# Mutational analysis of a nanobody designed against a histidine kinase/HSP90-like ATPase domain protein

The target is a histidine kinase/HSP90-like ATPase domain-containing protein from unclassified Eubacteriales, and the sequence used may represent just one of its domains. The binder is a 117-residue nanobody, numbered sequentially along the chain rather than by an antibody scheme.

Target sequence: MSNNTIKLSLPLNPAYVSTIRLTSSSISERMNFNVSEVEDIKTAISETATYIINSCNPQHCSSFDVTFKMEAEKLFVDILIPTACSDFLESQDNMSLIMIKGCMNEFKVDKDKLNNVTNIHLMKLKG

Starting nanobody: EVQLVESGGGLVQPGGSLRLSCAASGGFSSHLAMGWFRQAPGKEREFVAAIVLRNGFTAYADSVKGRFTISADNSKNTAYLQMNSLKPEDTAVYYCAKRMGAEQPDWGQGTLVTVSS

Modelled complex:
């Protein structure tokens, strides 16, 4: 299999935070991250999902797409939302973003207003 | 019941130092972040500093980097903000904030810091 990718599309509903958290747990354990790293991944991803659900304007966004990409020593997580519902990401000083950044090796946001696509990029490296 | 009690505010001259404390009732957890925000008269509350308790990750507003240091003592359930090289622009009510997982932050009552000649 040349593609080590898992994709989810989730409604903007708190009920599905557990879905992404459990998926991230399953993937990170299968990749043999240690216990602390698994907790970091679960925390960052569930916090990101909750931040989106609580902050995104539901008139502009009904769902978000999550892609897990598994490489030998790295887990990449890319979360796609419409740029129109991404204004909350402009504050880099809130506590949710700080927790996410504290748990992952990479965190960045790429906005493309022309195509109405914003990518939230996270990466965890095995220690 | 979770309560946050700030202390250490006061009047200080420019260039001086203060240490703020924020004691949290209840325990710390691996998902907890503690932070400081401030609000000057007529302005919105702004972020100052935060610490993630499980791994010690810290973040600072650009306006305070190199002058302020956040720390925590998990055994005392207390976060600290060491404020050095204080400027009149740092005058504000300083609020402690606590976050557990995905919940909204809990806020303290605030402590006034005045930096004036």
């Amino acid at each position: 299999m040349s593609n080590n990718t898992i994709k989810l599309s989730l409604p903007l509903n708190p009920a599905y935070v557990s879905t992404i958290r459990l998926t991230s747990s399953s993937i990170s354990e299968r990749m043999n991250f240690n216990v602390s790293e698994v907790e970091d991944i679960k925390t960052a991803i569930s916090e990101t999902a909750t931040y989106i659900i609580n902050s995104c304007n539901p008139q502009h966004c009904s769902s978000f797409d999550v892609t897990f990409k598994m490489e030998a020593e790295k887990l990449f997580v890319d979360i796609l939302i419409p740029t129109a519902c991404s204004d909350f990401l402009e504050s880099q000083d809130n506590m949710s973003l700080i927790m996410i950044k504290g748990c992952m090796n990479e965190f960045k946001v790429d906005k493309d207003k022309l195509n109405n696509v914003t990518n939230i990029h996270l990466m965890k490296l095995k220690g | 019941e979770v309560q946050l009690v700030e202390s250490g505010g006061g009047l200080v001259q420019p260039g001086g130092s203060l240490r703020l404390s924020c004691a949290a009732s209840g325990g710390f957890s691996s998902h907890l972040a503690m932070g400081w925000f401030r609000q000057a008269p007529g302005k919105e509350r702004e972020f100052v500093a935060a610490i993630v308790l499980r791994n010690g990750f810290t973040a600072y507003a650009d306006s305070v980097k190199g002058r302020f240091t956040i720390s925590a003592d998990n055994s005392k359930n207390t976060a600290y903000l060491q404020m050095n090289s204080l400027k009149p622009e740092d005058t504000a009510v300083y609020y402690c904030a606590k976050r557990m997982g995905a919940e909204q932050p809990d806020w303290g009552q605030g402590t006034l810091v005045t930096v004036s000649s």

The site is largely helical. On the target, it includes the charged and polar residues E39, D40, T43, S46, E47 and T50, the mostly nonpolar stretch of M95, S96, I98, M99, K101, G102 and C103, and D93 in a loop.

None of these nanobodies has been made or assayed, so all structures and binding effects are predictions. Each mutant is built on and compared with the parent sequence, the best design up to that point. Mutations always refer to the nanobody.

## V52L

V52L leaves the ranking about the same. In CDR2, valine rests against target I98 and M99, whereas the longer leucine lies against target G102. One nonpolar contact appears to substitute for another, and the starting design remains the parent sequence.

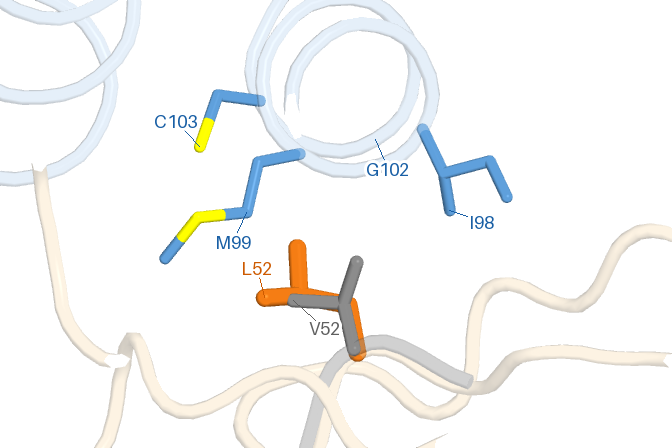
V52L near target I98, M99, G102 and C103, with the old side chain in gray, the new one in orange and target residues in blue. Throughout, dashed lines are the polar contacts of just the one model drawn; the text goes by what most predictions agree on, which may be fewer bonds.

## G35N/A50N/F57M/G101W

The mutant G35N/A50N/F57M/G101W ranks far lower and is discarded. In the parent sequence, A50 and F57 cover target I98, while G35 only grazes target M95, as G101 does target E47 and M99. The mutant cannot be placed reliably on the target. Added bulk at small residues and the loss of an aromatic ring are both plausible causes, but their effects cannot be separated.

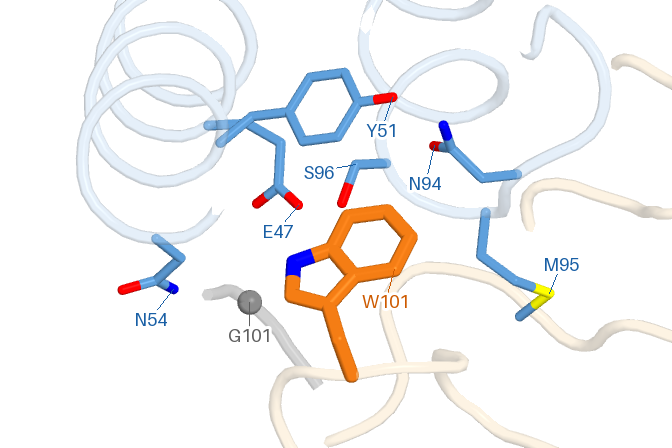
G101W near target E47, Y51, M95 and S96, with the mutant laid onto the pose of the parent sequence.

## G35K

G35K is strongly disfavored by the calculation. The glycine, in CDR1, lies at the edge of contact with target M95, and the lysine mutant has no dependable binding geometry. A long, charged side chain probably fits poorly beside this methionine, and the mutation is dropped.

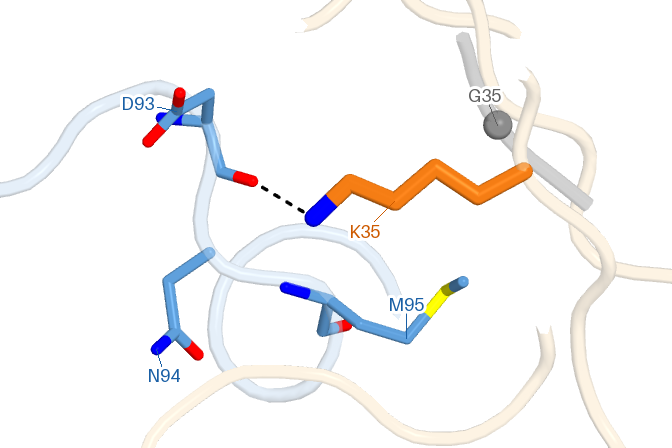
G35K beside target D93, N94 and M95.

## A50I

With A50I, computed binding goes down. The alanine's methyl group already meets target I98, and with isoleucine the modelled complex becomes uncertain. Although isoleucine suits a nonpolar partner chemically, the space may be too small for it. Alanine stays.

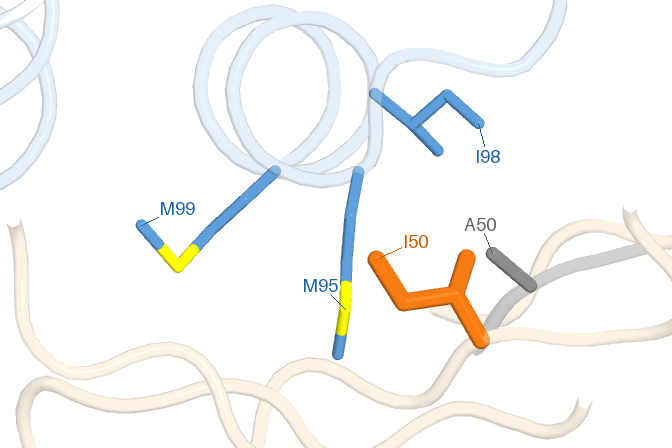
A50I with target M95, I98 and M99.

## F57T

F57T ranks lower and is not kept. The phenylalanine in CDR2 spans target I98, K101 and G102, whereas threonine only brushes G102. Glycine leaves a helix surface open for a flat ring to lie on, and a short polar side chain presumably cannot cover the same area.

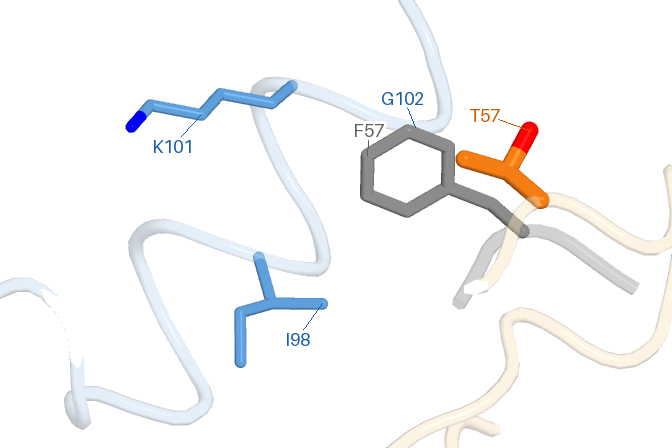
F57T facing target I98, K101 and G102.

## A33V/V52L/N55K/A102L

The combination A33V/V52L/N55K/A102L ranks higher and becomes the parent sequence. Where A33 scarcely reaches target M95, valine sits against both M95 and M99. L52 again shifts the contact to target G102. Position 55 exchanges a hydrogen bond to the target G102 backbone for a salt bridge with target D40, while binder R54 loses its own bridge to that aspartate. In CDR3, L102 keeps alanine's contact with target T50 and adds E47.

Binder H31 also gains contacts with target E39 and M99 and a hydrogen bond to D40. Fuller nonpolar packing may explain the gain, but no single mutation can be credited, and V52L alone is neutral in the starting design.

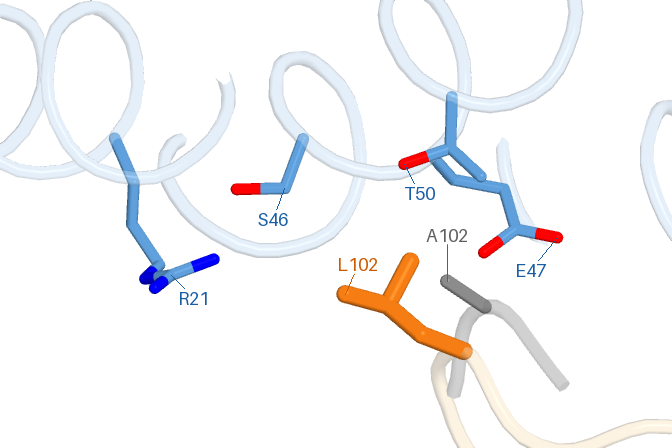
A102L, one of this mutant's mutations, with target R21, S46, E47 and T50.

## F57I

The F57I mutant ranks worse, so phenylalanine is retained. Isoleucine holds on to target I98 but gives up K101 and G102, and binder A59 loses its contact with I98. Binder K55 now hydrogen bonds to the target G102 backbone, evidently without making up the difference. The result suggests that position 57 needs breadth as well as hydrophobicity.

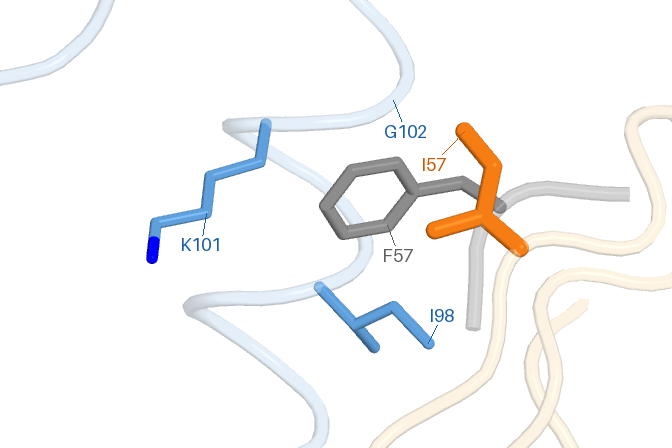
F57I alongside target I98, K101 and G102.

## L102I

Computed binding is essentially unchanged by L102I. Leucine touches target E47 and T50, while its isomer touches only E47. The contact with T50 therefore seems dispensable here, and the parent sequence keeps leucine.

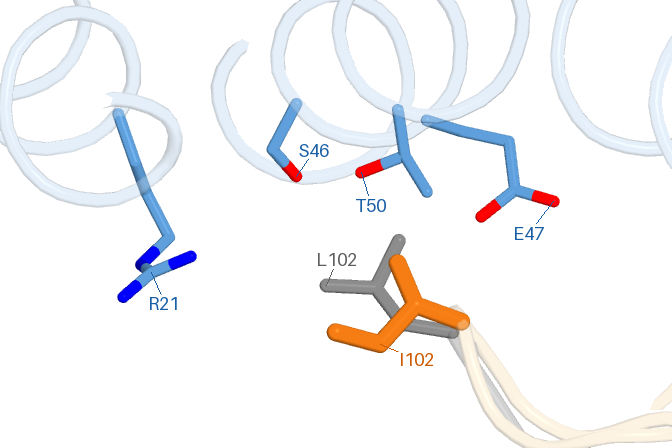
L102I near target R21, S46, E47 and T50.

## V33N

V33N ranks much worse and is rejected. Asparagine preserves valine's contacts with target M95 and M99 and adds a hydrogen bond to the M95 backbone. However, binder H31 loses its hold on target E39, D40 and T43, even as binder R54 regains its salt bridge to D40. An amide between two methionines probably costs more to strip of water than its hydrogen bond returns, and the displacement of H31 may add to the penalty.

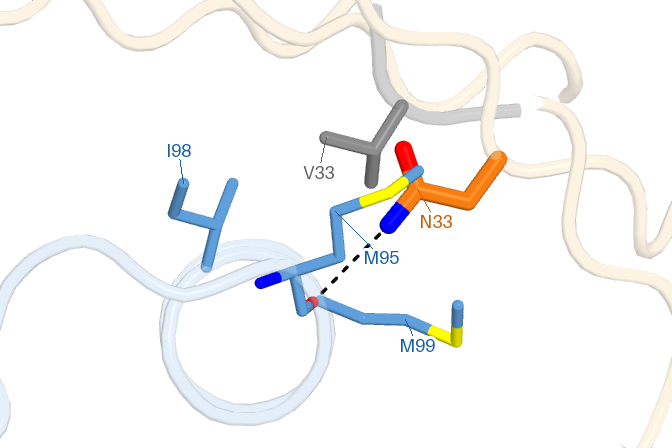
V33N with target M95, I98 and M99.

## F57Y

F57Y is neither favored nor disfavored by the calculation. Tyrosine covers target I98, K101 and G102 just as phenylalanine does, which supports the inference that the ring is what matters. The hydroxyl brings no evident benefit, and F57 remains.

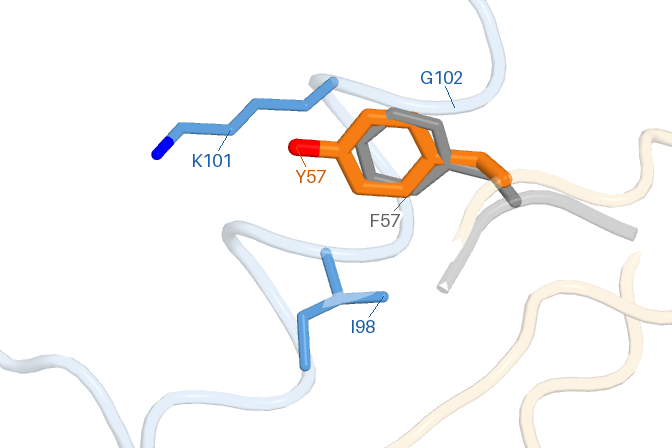
F57Y against target I98, K101 and G102.

## A50L

Computed binding goes down sharply with A50L, which is not carried forward. Leucine contacts target I98, as alanine does, but the surrounding interface rearranges. Binder H31 parts from target E39, D40 and T43, while binder L52, R54 and K55 pick up contacts with target M99, D40 and G102, respectively. Taken with A50I, this suggests that a larger side chain here keeps the nanobody from seating as before.

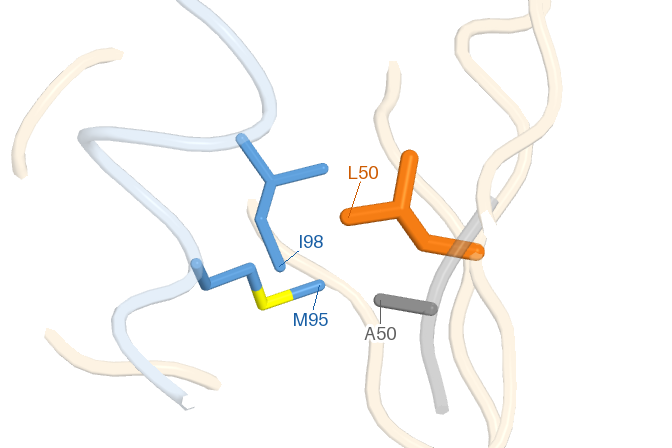
A50L next to target M95 and I98.

## L52K/F57S/A97R/L102V

L52K/F57S/A97R/L102V ranks far below the parent sequence and is set aside. No trustworthy complex emerges, so the new contacts are unknown. The mutations put charges where L52 meets target G102 and where A97 meets target M95, remove the ring at position 57, and shorten the side chain that reaches target E47 and T50. Several of these changes could be harmful, and the mutant does not distinguish among them.

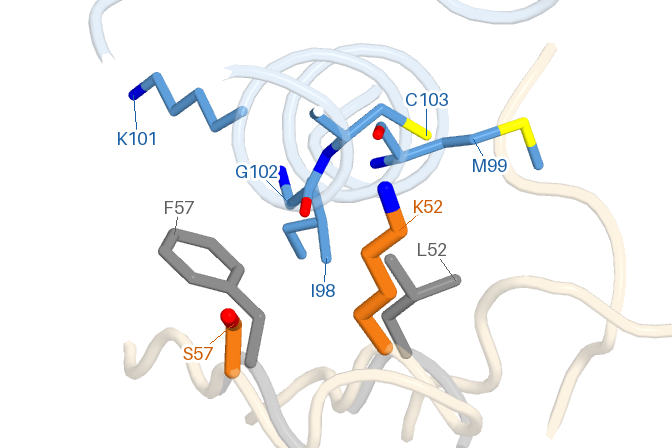
L52K and F57S near target I98, M99, K101 and G102, with the mutant superimposed on the pose of the parent sequence.

## V33Q

V33Q is disfavored by the calculation, and valine stays. Like asparagine, glutamine contacts target M95 and M99 and hydrogen bonds to the M95 backbone. Binder L52 gains a contact with target M99, and binder H31 loses one with target C103. The penalty is milder than for V33N, perhaps because H31 keeps its other partners, but both amides point to a preference for a nonpolar residue.

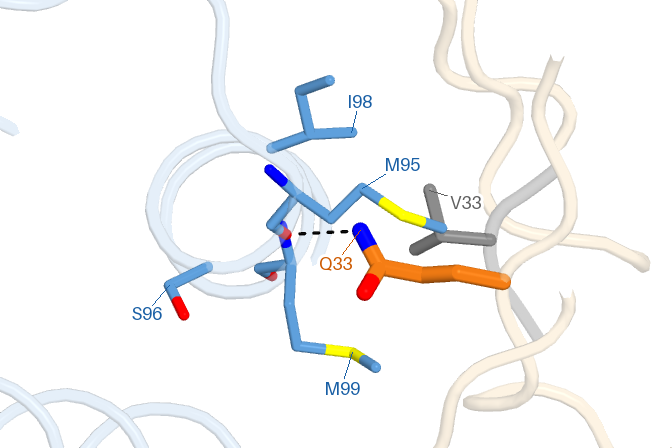
V33Q among target M95, S96, I98 and M99.

## R99K

With R99K, computed binding goes up, and the mutant becomes the parent sequence. The arginine in CDR3 forms salt bridges with target E47 and D93, hydrogen bonds to S96 and touches M95. Lysine keeps only E47 among those polar interactions, but lies against target M95, S96 and M99. Its slimmer side chain may fit the methionine surface better while still delivering a charge to E47. A richer set of polar contacts need not mean a better rank.

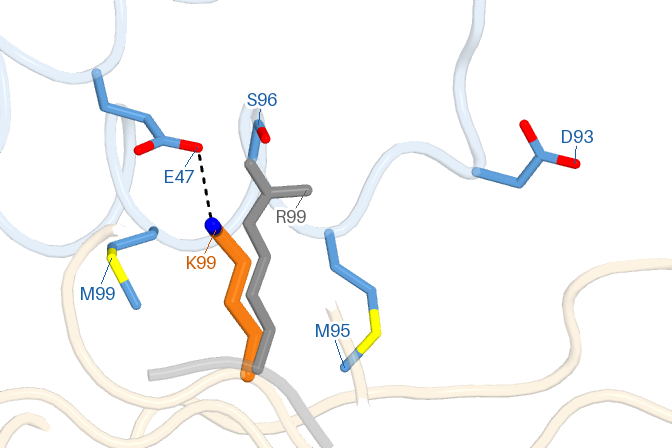
R99K with target E47, D93, M95, S96 and M99.

## G101P

G101P ranks better and is adopted into the parent sequence. Glycine hardly reaches target E47 and M99, whereas the proline ring settles against target T43 and M99. Binder L102 trades its packing against target E47 for a hydrogen bond from its own backbone, while binder H31 and V33 lose contacts with target M99 and I98, respectively. Proline probably helps by filling a small gap and restricting CDR3 to a suitable conformation.

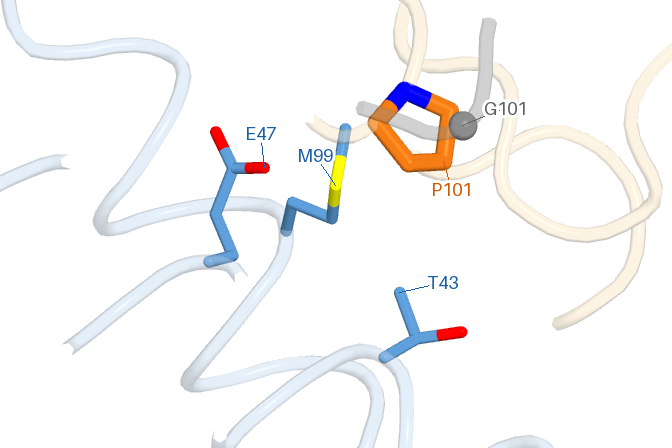
G101P near target T43, E47 and M99.

## G35N/F57L/K99R/L102A

The calculation strongly disfavors G35N/F57L/K99R/L102A, and the parent sequence stands. N35 presses against target M95, which glycine only skims. L57 retains target I98 and K101 but not G102. R99 keeps the salt bridge to target E47 and hydrogen bonds to S96 instead of packing against it. A102 preserves the backbone hydrogen bond to target E47 but loses S46.

Elsewhere, binder V33 shifts from target M95 to I98, binder W107 meets M95, and binder F47 and A59 lose I98. The decline agrees with the single mutants at positions 35, 57 and 99, but cannot be assigned to any one mutation.

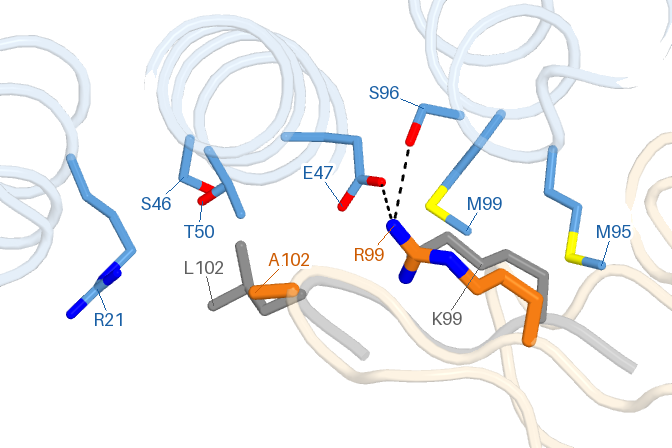
K99R and L102A with target S46, E47, T50, M95, S96 and M99.

## The resulting design and the preferences of the site

The best design carries A33V/V52L/N55K/R99K/G101P/A102L. It ranks far higher than the starting nanobody, and its interface is predicted with confidence.

Final sequence: EVQLVESGGGLVQPGGSLRLSCAASGGFSSHLVMGWFRQAPGKEREFVAAILLRKGFTAYADSVKGRFTISADNSKNTAYLQMNSLKPEDTAVYYCAKKMPLEQPDWGQGTLVTVSS

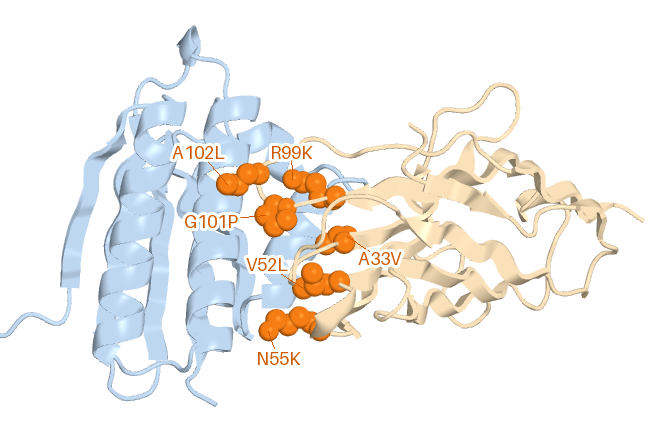
The whole final complex, with the target in pale blue, the nanobody in pale orange and side chains that differ from the start as orange spheres.

The predictions favor close nonpolar coverage of target M95, I98 and M99. Binder V33, F37, A97 and P105 surround M95, while binder F47, A50, F57 and A59 cover I98. Position 33 does better with valine than with an amide, position 50 with alanine than with a larger aliphatic residue, and position 35 with glycine. Position 57 calls for an aromatic ring, phenylalanine or tyrosine, across target I98, K101 and G102.

On the acidic side, the calculation prefers lysine to arginine at binder position 99, paired with target E47, and proline to glycine at position 101, against target T43 and M99. Binder K55 forms a salt bridge with target D40, and binder H31 hydrogen bonds to D40 and T43, although neither is tested in isolation. Valine or leucine serves at position 52, and leucine or isoleucine at position 102.

The changes to avoid, according to these predictions, are added bulk at positions 35 and 50, polar side chains at position 33, and loss of the ring at position 57.